Substitutions in a minibinder against a DUF4031 domain-containing protein

The target was a DUF4031 domain-containing protein from Actinomycetota.

Target sequence: MTILIDEARWWFDGRKWCHMVSDVSYDELIAFADGLGIPRRGFQGDHYDIPQEYRPDMIAAGAVEVESRELLRRLRGAGLRLSPTERRARTAAAAKNDPD

Starting binder sequence: SKAKAEEIARKLRAKIVAAYPGADSDDEANKLDIEVSPEEVPTFDSSEPQPGLLIQVDLPRYGILLDLRILEEVAGRESVDEIVDFVFEQVRAQ

Predicted structure:
Amino acid sequence: MTILIDEARWWFDGRKWCHMVSDVSYDELIAFADGLGIPRRGFQGDHYDIPQEYRPDMIAAGAVEVESRELLRRLRGAGLRLSPTERRARTAAAAKNDPD
Amino acid sequence: SKAKAEEIARKLRAKIVAAYPGADSDDEANKLDIEVSPEEVPTFDSSEPQPGLLIQVDLPRYGILLDLRILEEVAGRESVDEIVDFVFEQVRAQ
Repeated sequence: MTILIDEARWWFDGRKWCHMVSDVSYDELIAFADGLGIPRRGFQGDHYDIPQEYRPDMIAAGAVEVESRELLRRLRGAGLRLSPTERRARTAAAAKNDPD
Repeated sequence: SKAKAEEIARKLRAKIVAAYPGADSDDEANKLDIEVSPEEVPTFDSSEPQPGLLIQVDLPRYGILLDLRILEEVAGRESVDEIVDFVFEQVRAQ
């Protein structure tokens, strides 16, 4: 079981953001994020986009810090990385299943 | 606008290919993959979907993964070049 999180580097909507993934399963990732109060709409199909201000809570709960290239490598190595088209389809399905 | 989304994708691809050696590779694991889609988009702080633009950029060789959801009220007011430049800045930040 491993939840991975990278450095918050990119800006959008007045915030810095990082990525969070599981290298085991999407269900593990979703359960981890839900348990920490991250809205499901942060789920982007194979990862969460996490605002910088939430990053310390993820790490405190067990997320392991890695560089972005390693995060993507491990996501792909676990068979969980999706194309943009696939991510878009999955985020539509996830939004229907857990609107808050 | 569909035409605007297509123009954004073309210009963004050209900028990234120019700036990132190997981005035009046909290797599935490392290729540049860009999609720009008109969508009903929720934001992080609001679950109510609104019309918008989803801009997605993958360039794994450089650790780049981006899914930006820009509301139509913003995307409709900005030029193609302004949107491309903003997105490119976020690609470069990674």

All structures and changes in binding described here were computed, not measured.

Round 1. Ser47Pro altered a binder loop residue that rested against target Arg41. The variant was predicted to bind more tightly than the starting design and became the baseline. Proline kept that contact, while binder Phe44 lost touch with target Gly42. The contacts did not explain the gain, though proline may have stiffened the loop.

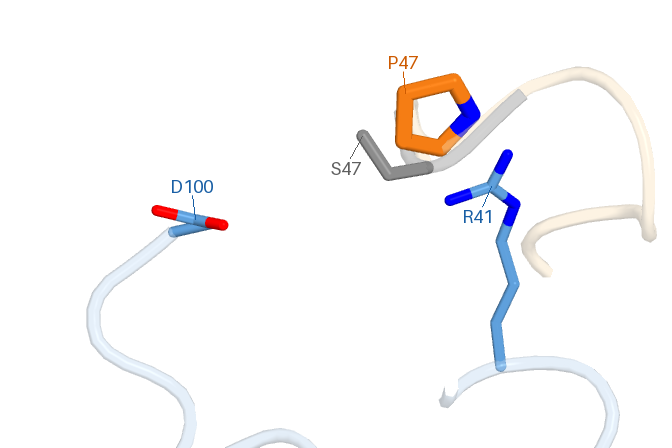
Ser47Pro near target Arg41 and Asp100, with the old side chain gray, the new one orange and target residues blue. The close-ups each come from a single predicted structure, whose polar contacts are dashed; only those that persist from model to model count as bonds in the text.

Round 2. Glu35Asp shortened a first-strand residue that lay against target Pro84, hydrogen-bonded to Thr85 and formed a salt bridge with Arg88. The prediction was a large loss in affinity, and the substitution was dropped. No reliable complex emerged. Since the charge was conserved, glutamate's extra reach probably mattered.

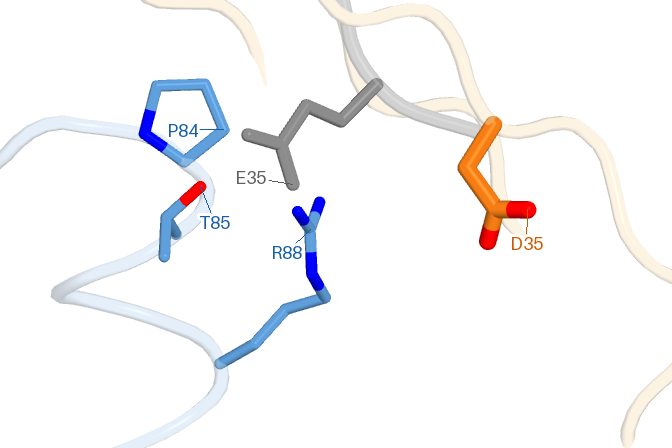
Glu35Asp beside target Pro84, Thr85 and Arg88.

Round 3. Arg61Gly changed a loop residue that grazed target Arg69, and Arg69Val a third-strand residue hydrogen-bonded to target Gln44. Computed affinity turned out far lower, and neither was kept. The binder could not be placed reliably. A looser loop or a small side chain at position 69 could have been responsible.

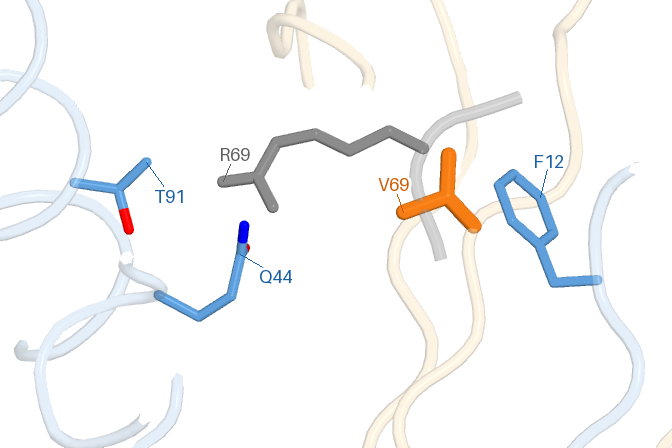
Arg69Val with target Phe12, Gln44 and Thr91.

Round 4. Val41Arg, at a first-strand position without steady target contact, was paired with Arg69Phe, which replaced the partner of target Gln44. The predicted outcome was a large improvement, and both entered the baseline. Binder Arg41 lay against target Thr91 and hydrogen-bonded to it, Phe69 brushed target Phe12, and Phe44 regained target Gly42. Arginine's reach plausibly helped, although neither substitution was tested alone. The hydrogen bond from position 69 appeared dispensable in this combination.

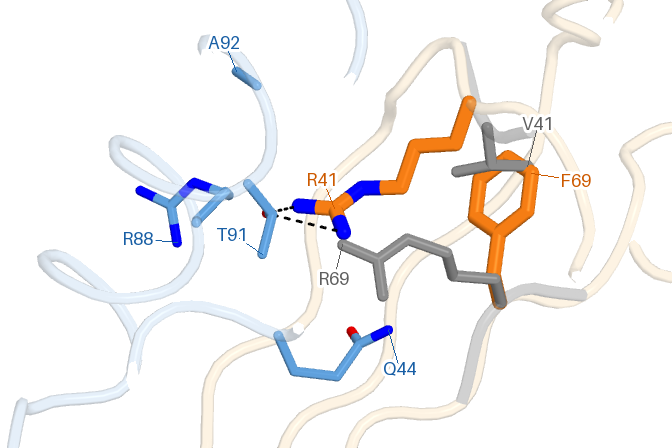
Val41Arg and Arg69Phe with target Gln44, Arg88, Thr91 and Ala92.

Round 5. Leu65Glu and Phe69Leu both fell in the third strand. Leu65 had nestled against target His19, His47 and Leu72, with a backbone hydrogen bond to His19, whereas Phe69 only skimmed target Phe12. Following these substitutions, the binder was expected to bind far less tightly, and the baseline stood. No dependable binding arrangement was found. Placing a charge in leucine's closely packed site was the likelier cause.

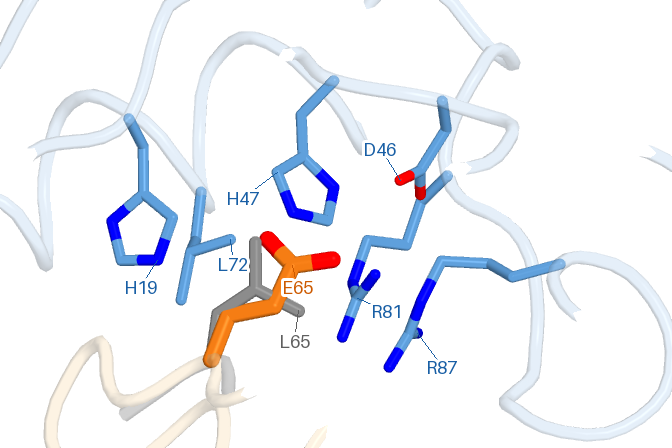
Leu65Glu, overlaid on the baseline pose, with target His19, His47 and Leu72.

Round 6. Ser37Ala, Phe44Tyr and Gln56Lys were combined. The strand residues Ser37 and Gln56 had hydrogen-bonded to target Arg88 and the backbone of target Pro84, respectively. Loop residue Phe44 had sat among target Trp17, Ile38, Pro39, Gly42, Pro51 and Tyr54. The variant was modelled to associate less readily and was set aside. Ala37 scarcely reached target Arg88, Tyr44 exchanged target Ile38 and Tyr54 for Arg15, and Lys56 lay against target Pro84, Arg87 and Arg88. Lost hydrogen bonds and repulsion from target Arg87 may have accounted for the decline.

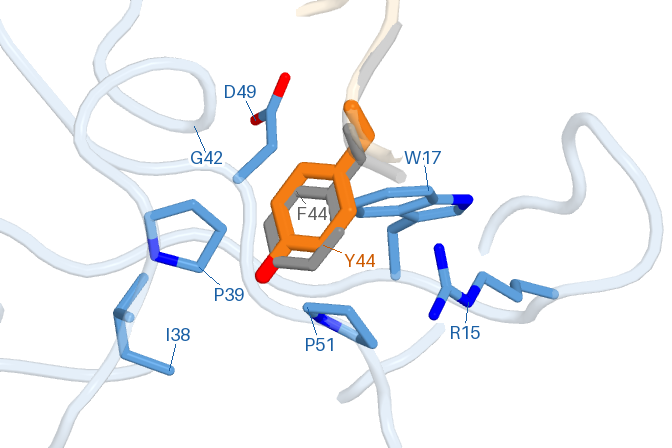
Phe44Tyr among target Arg15, Trp17, Pro39 and Pro51.

Round 7. Asp58Arg reversed a second-strand charge that had paired with target Arg81 and Arg87. Alongside it, Leu65Tyr enlarged the residue against target His19, His47 and Leu72, and Leu66Val shortened the one against target Trp10. The variant was predicted to bind much less tightly and was discarded. Its position on the target was uncertain. Charge repulsion and crowding at position 65 were both plausible causes.

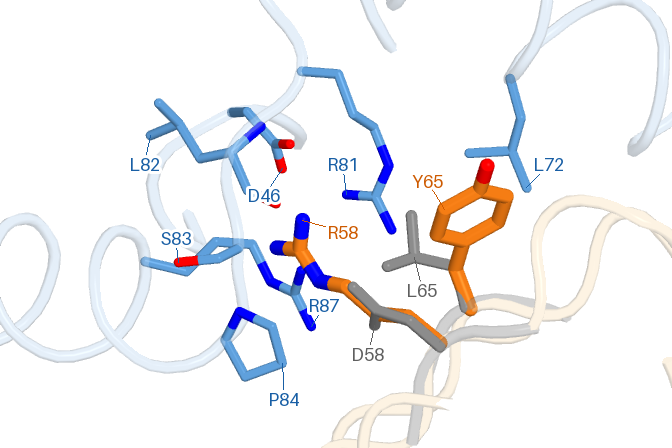
Leu65Tyr and Asp58Arg, overlaid on the baseline pose, with target Leu72, Arg81 and Arg87.

Round 8. Ser1Gly, Phe44Tyr and Arg61Ala were made together. Ser1 had no steady contact, Phe44 occupied the patch around target Trp17 and Pro51, and Arg61 grazed target Arg69. The prediction was a gain in affinity, and all three were carried forward. Tyr44 again traded target Ile38 and Tyr54 for Arg15, while Gly1 and Ala61 added no contacts. Removing a positive charge near target Arg69, without the flexibility of the glycine tried in round 3, may have helped, but no substitution was isolated.

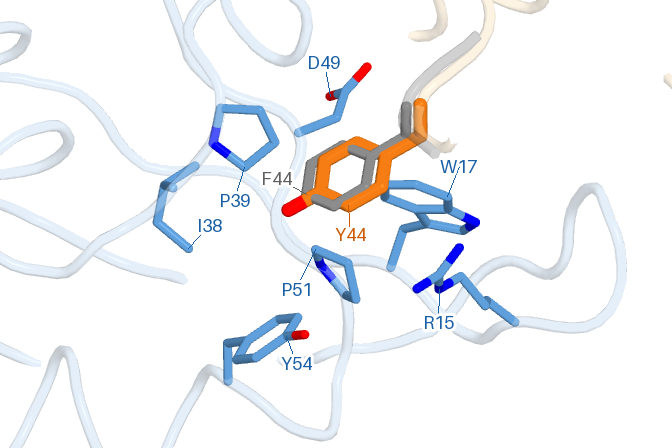
Phe44Tyr with target Arg15, Trp17, Ile38 and Tyr54.

Round 9. Glu35Ser replaced the salt-bridge partner of target Arg88. With it, Leu65Glu and Leu68Glu replaced leucines that lay against target His19, His47 and Leu72 and against target Trp10 and Phe12, respectively. Computed affinity was far lower, and the baseline was retained. No credible complex formed, probably because a salt bridge was removed while two hydrophobic contact residues became charged.

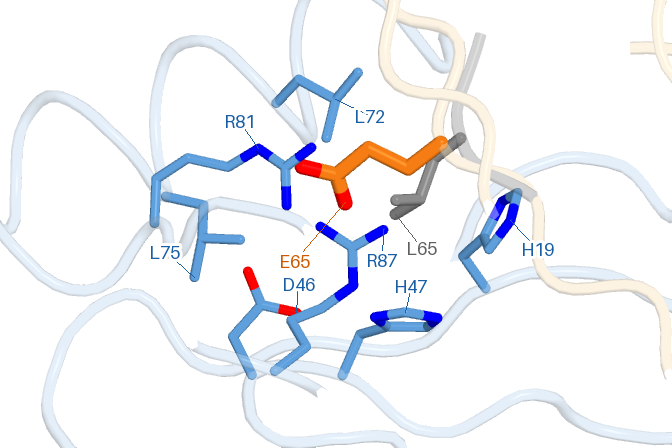
Leu65Glu, overlaid on the baseline pose, near target His19, His47, Leu72 and Leu75.

Round 10. Tyr44Phe removed the hydroxyl from the ring touching target Arg15, Trp17, Pro39, Gly42 and Pro51. The predicted outcome was essentially no change in binding, so tyrosine stayed. Phenylalanine recovered target Ile38 and Tyr54, gave up Arg15 and kept the backbone hydrogen bond to target Arg41. The rings seemed interchangeable, suggesting that the accompanying substitutions drove rounds 6 and 8.

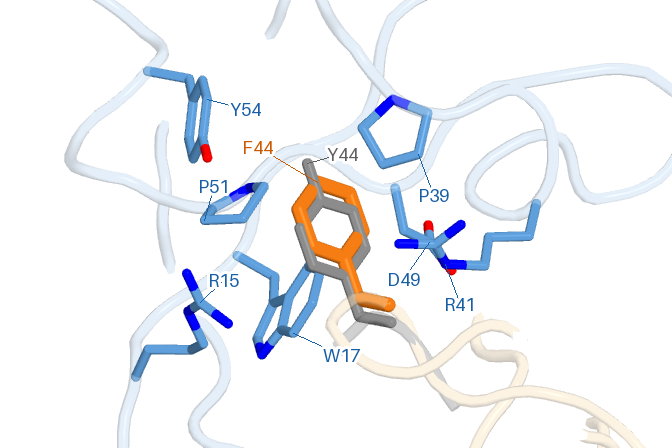
Tyr44Phe with target Arg15, Trp17, Pro51 and Tyr54.

Round 11. Asp45Arg, Gly63Tyr and Gln94Arg changed three loop residues. Asp45 had formed a salt bridge with target Arg15 close to target Asp13, Gly63 had skimmed target Ser68, Arg69 and Leu72, and Gln94 had rested on target Trp10. Following these changes, the binder was expected to bind far more weakly, and none was kept. Its new contacts could not be assigned. Loss of the salt bridge or added bulk at position 63 may have contributed.

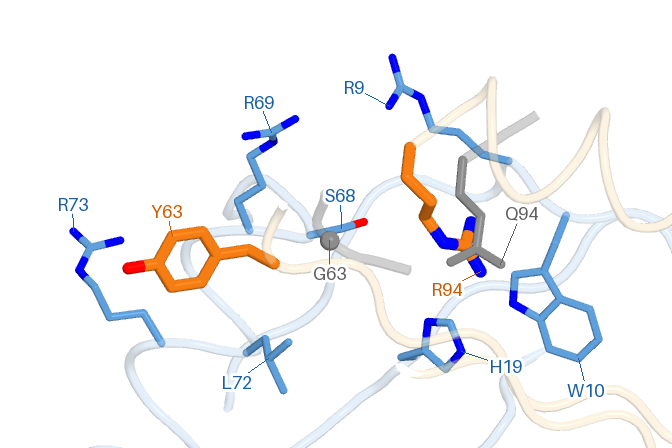
Gln94Arg and Gly63Tyr with target Trp10, Ser68, Arg69 and Leu72.

Round 12. Tyr44Leu removed the ring beside target Trp17, Gly63Tyr added one near target Ser68, and Leu65Asp replaced the leucine against target His19, His47 and Leu72. The variant was modelled to associate much less readily and was rejected. It had no well-defined bound position. The result fitted a penalty for acids at position 65, although these had always come with other substitutions.

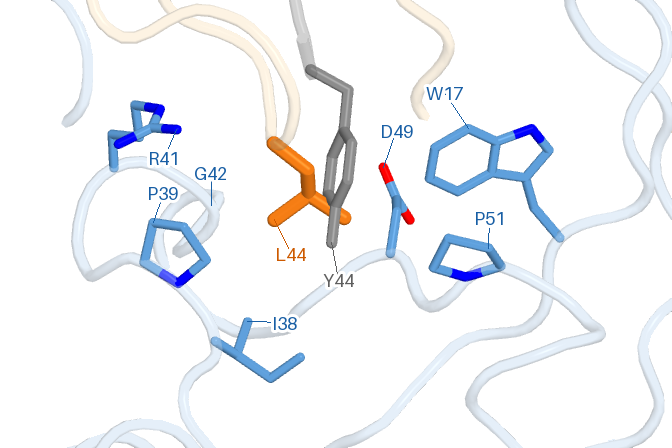
Tyr44Leu among target Trp17, Ile38, Pro39 and Pro51.

Round 13. Asp58Asn neutralized the partner of target Arg81 and Arg87, and Leu65Met changed the residue against target His19, His47 and Leu72. The variant was predicted to bind far less tightly, leaving the baseline in place. Met65 preserved leucine's contacts, whereas Asn58 made hydrogen bonds in place of the salt bridges and lost contact with target Pro84. Binder Ser37 and Glu39 also stopped packing against target Arg88. The missing charge was the likelier cause, though a cost from methionine was not excluded.

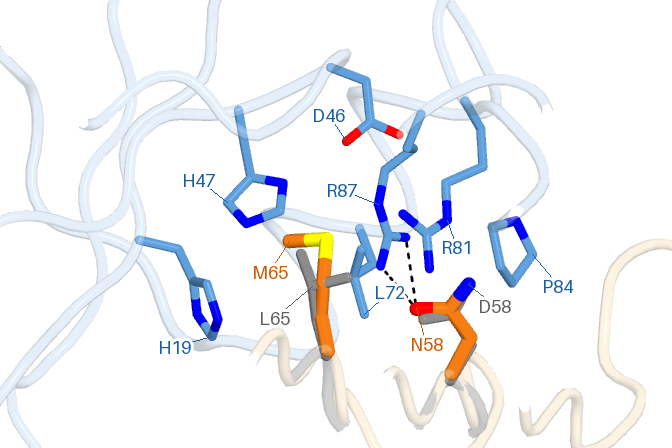
Leu65Met and Asp58Asn with target His19, His47, Arg81 and Arg87.

Round 14. Pro47Tyr replaced the loop proline resting on target Arg41. The prediction was a loss in affinity, and proline was retained. Tyrosine kept that contact and reached target Asp100. Meanwhile binder Arg41, which by then hydrogen-bonded to target Gln44, switched to the backbone of target Arg88. As in round 1, proline's rigidity may have mattered more than contact area.

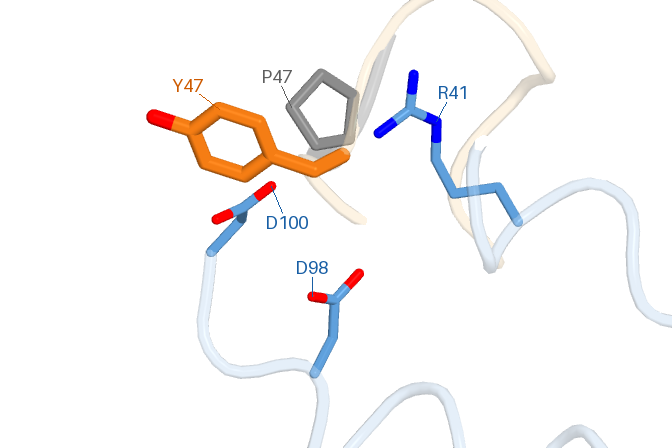
Pro47Tyr near target Arg41, Asp98 and Asp100.

Round 15. Arg41Lys altered the binder's hydrogen-bond donor to target Gln44, and Gln90Trp a third-helix residue that touched target Trp11 and hydrogen-bonded to its backbone. Computed affinity proved far lower, and both were dropped. Lys41 hardly reached target Gln44 or Thr91, and Trp90 spread over target Trp10, Trp11 and Phe12 without the hydrogen bond. Binder Ile70 and Phe86 lost target Phe12, and Tyr44 lost target Arg15. The bulky ring may have displaced existing packing, compounding the loss of polar contacts.

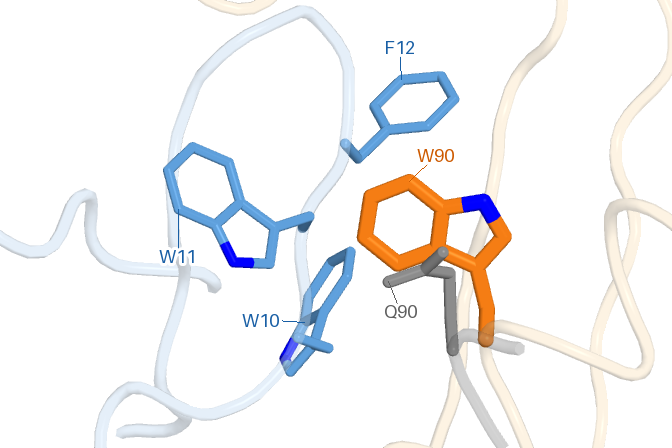
Gln90Trp beside target Trp10, Trp11 and Phe12.

Round 16. Pro42Trp and Tyr62Trp enlarged loop residues that had rested on target Arg41 and brushed target Arg69, respectively. Asp67Gln neutralized a third-strand residue that touched target Gln44 and paired with target Arg87. The predicted outcome was a steep decline in binding, and the baseline stood. No trustworthy complex was obtained, so the lost salt bridge and crowding by tryptophan both remained possible causes.

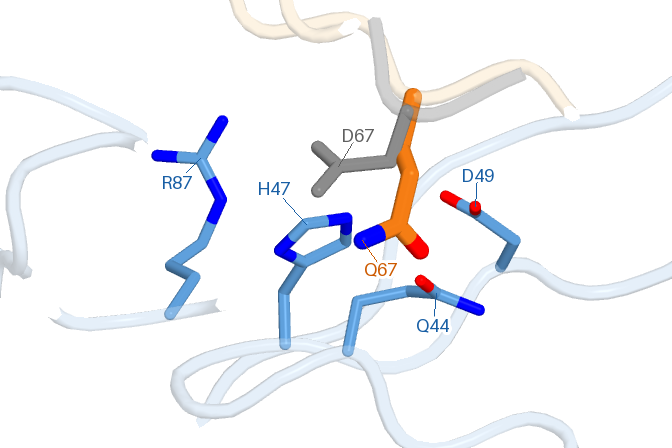
Asp67Gln, overlaid on the baseline pose, with target Gln44, His47, Asp49 and Arg87.

The best design was that of round 8, carrying Ser1Gly, Val41Arg, Phe44Tyr, Ser47Pro, Arg61Ala and Arg69Phe. Its interface was modelled with confidence, and it was predicted to bind far more tightly than the starting design.

Final binder sequence: GKAKAEEIARKLRAKIVAAYPGADSDDEANKLDIEVSPEERPTYDSPEPQPGLLIQVDLPAYGILLDLFILEEVAGRESVDEIVDFVFEQVRAQ

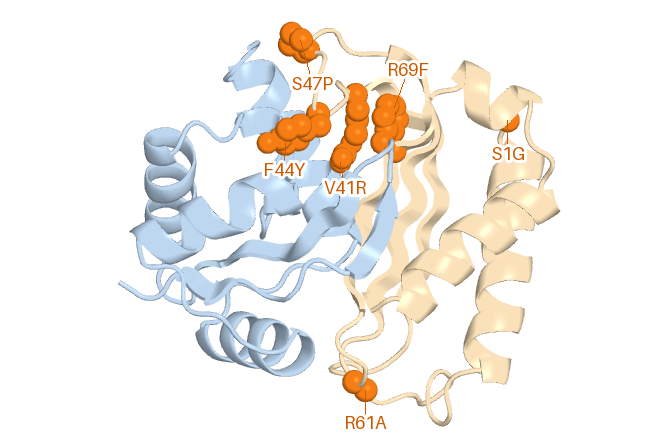
The final complex, with the target pale blue, the binder pale orange and side chains that differ from the start as orange spheres.

Overall, the predictions favored acidic binder strands facing the target's arginines: Asp58 with target Arg81 and Arg87, Asp67 with target Arg87, and Glu35 and Glu39 with target Arg88. At position 35, the shorter acid did not suffice. They also favored leucine at 65 against target His19, His47 and Leu72, phenylalanine or tyrosine at 44 near target Trp17, and hydrophobic residues at 66, 68, 70 and 86 around target Trp10 and Phe12. Proline was preferred at binder position 47, and the best design had hydrogen bonds from its Ser37, Arg41, Gln56 and Gln90.

The predictions disfavored neutralizing or reversing the binder's interface acids, adding positive charge near target Arg87, placing acids at 65 or 68, and introducing large rings at 42, 47, 63 or 90. Only the preferences at 35 and 47 and the equivalence of the two rings at 44 rested on single substitutions. The rest were inferred from combined changes and modelled contacts.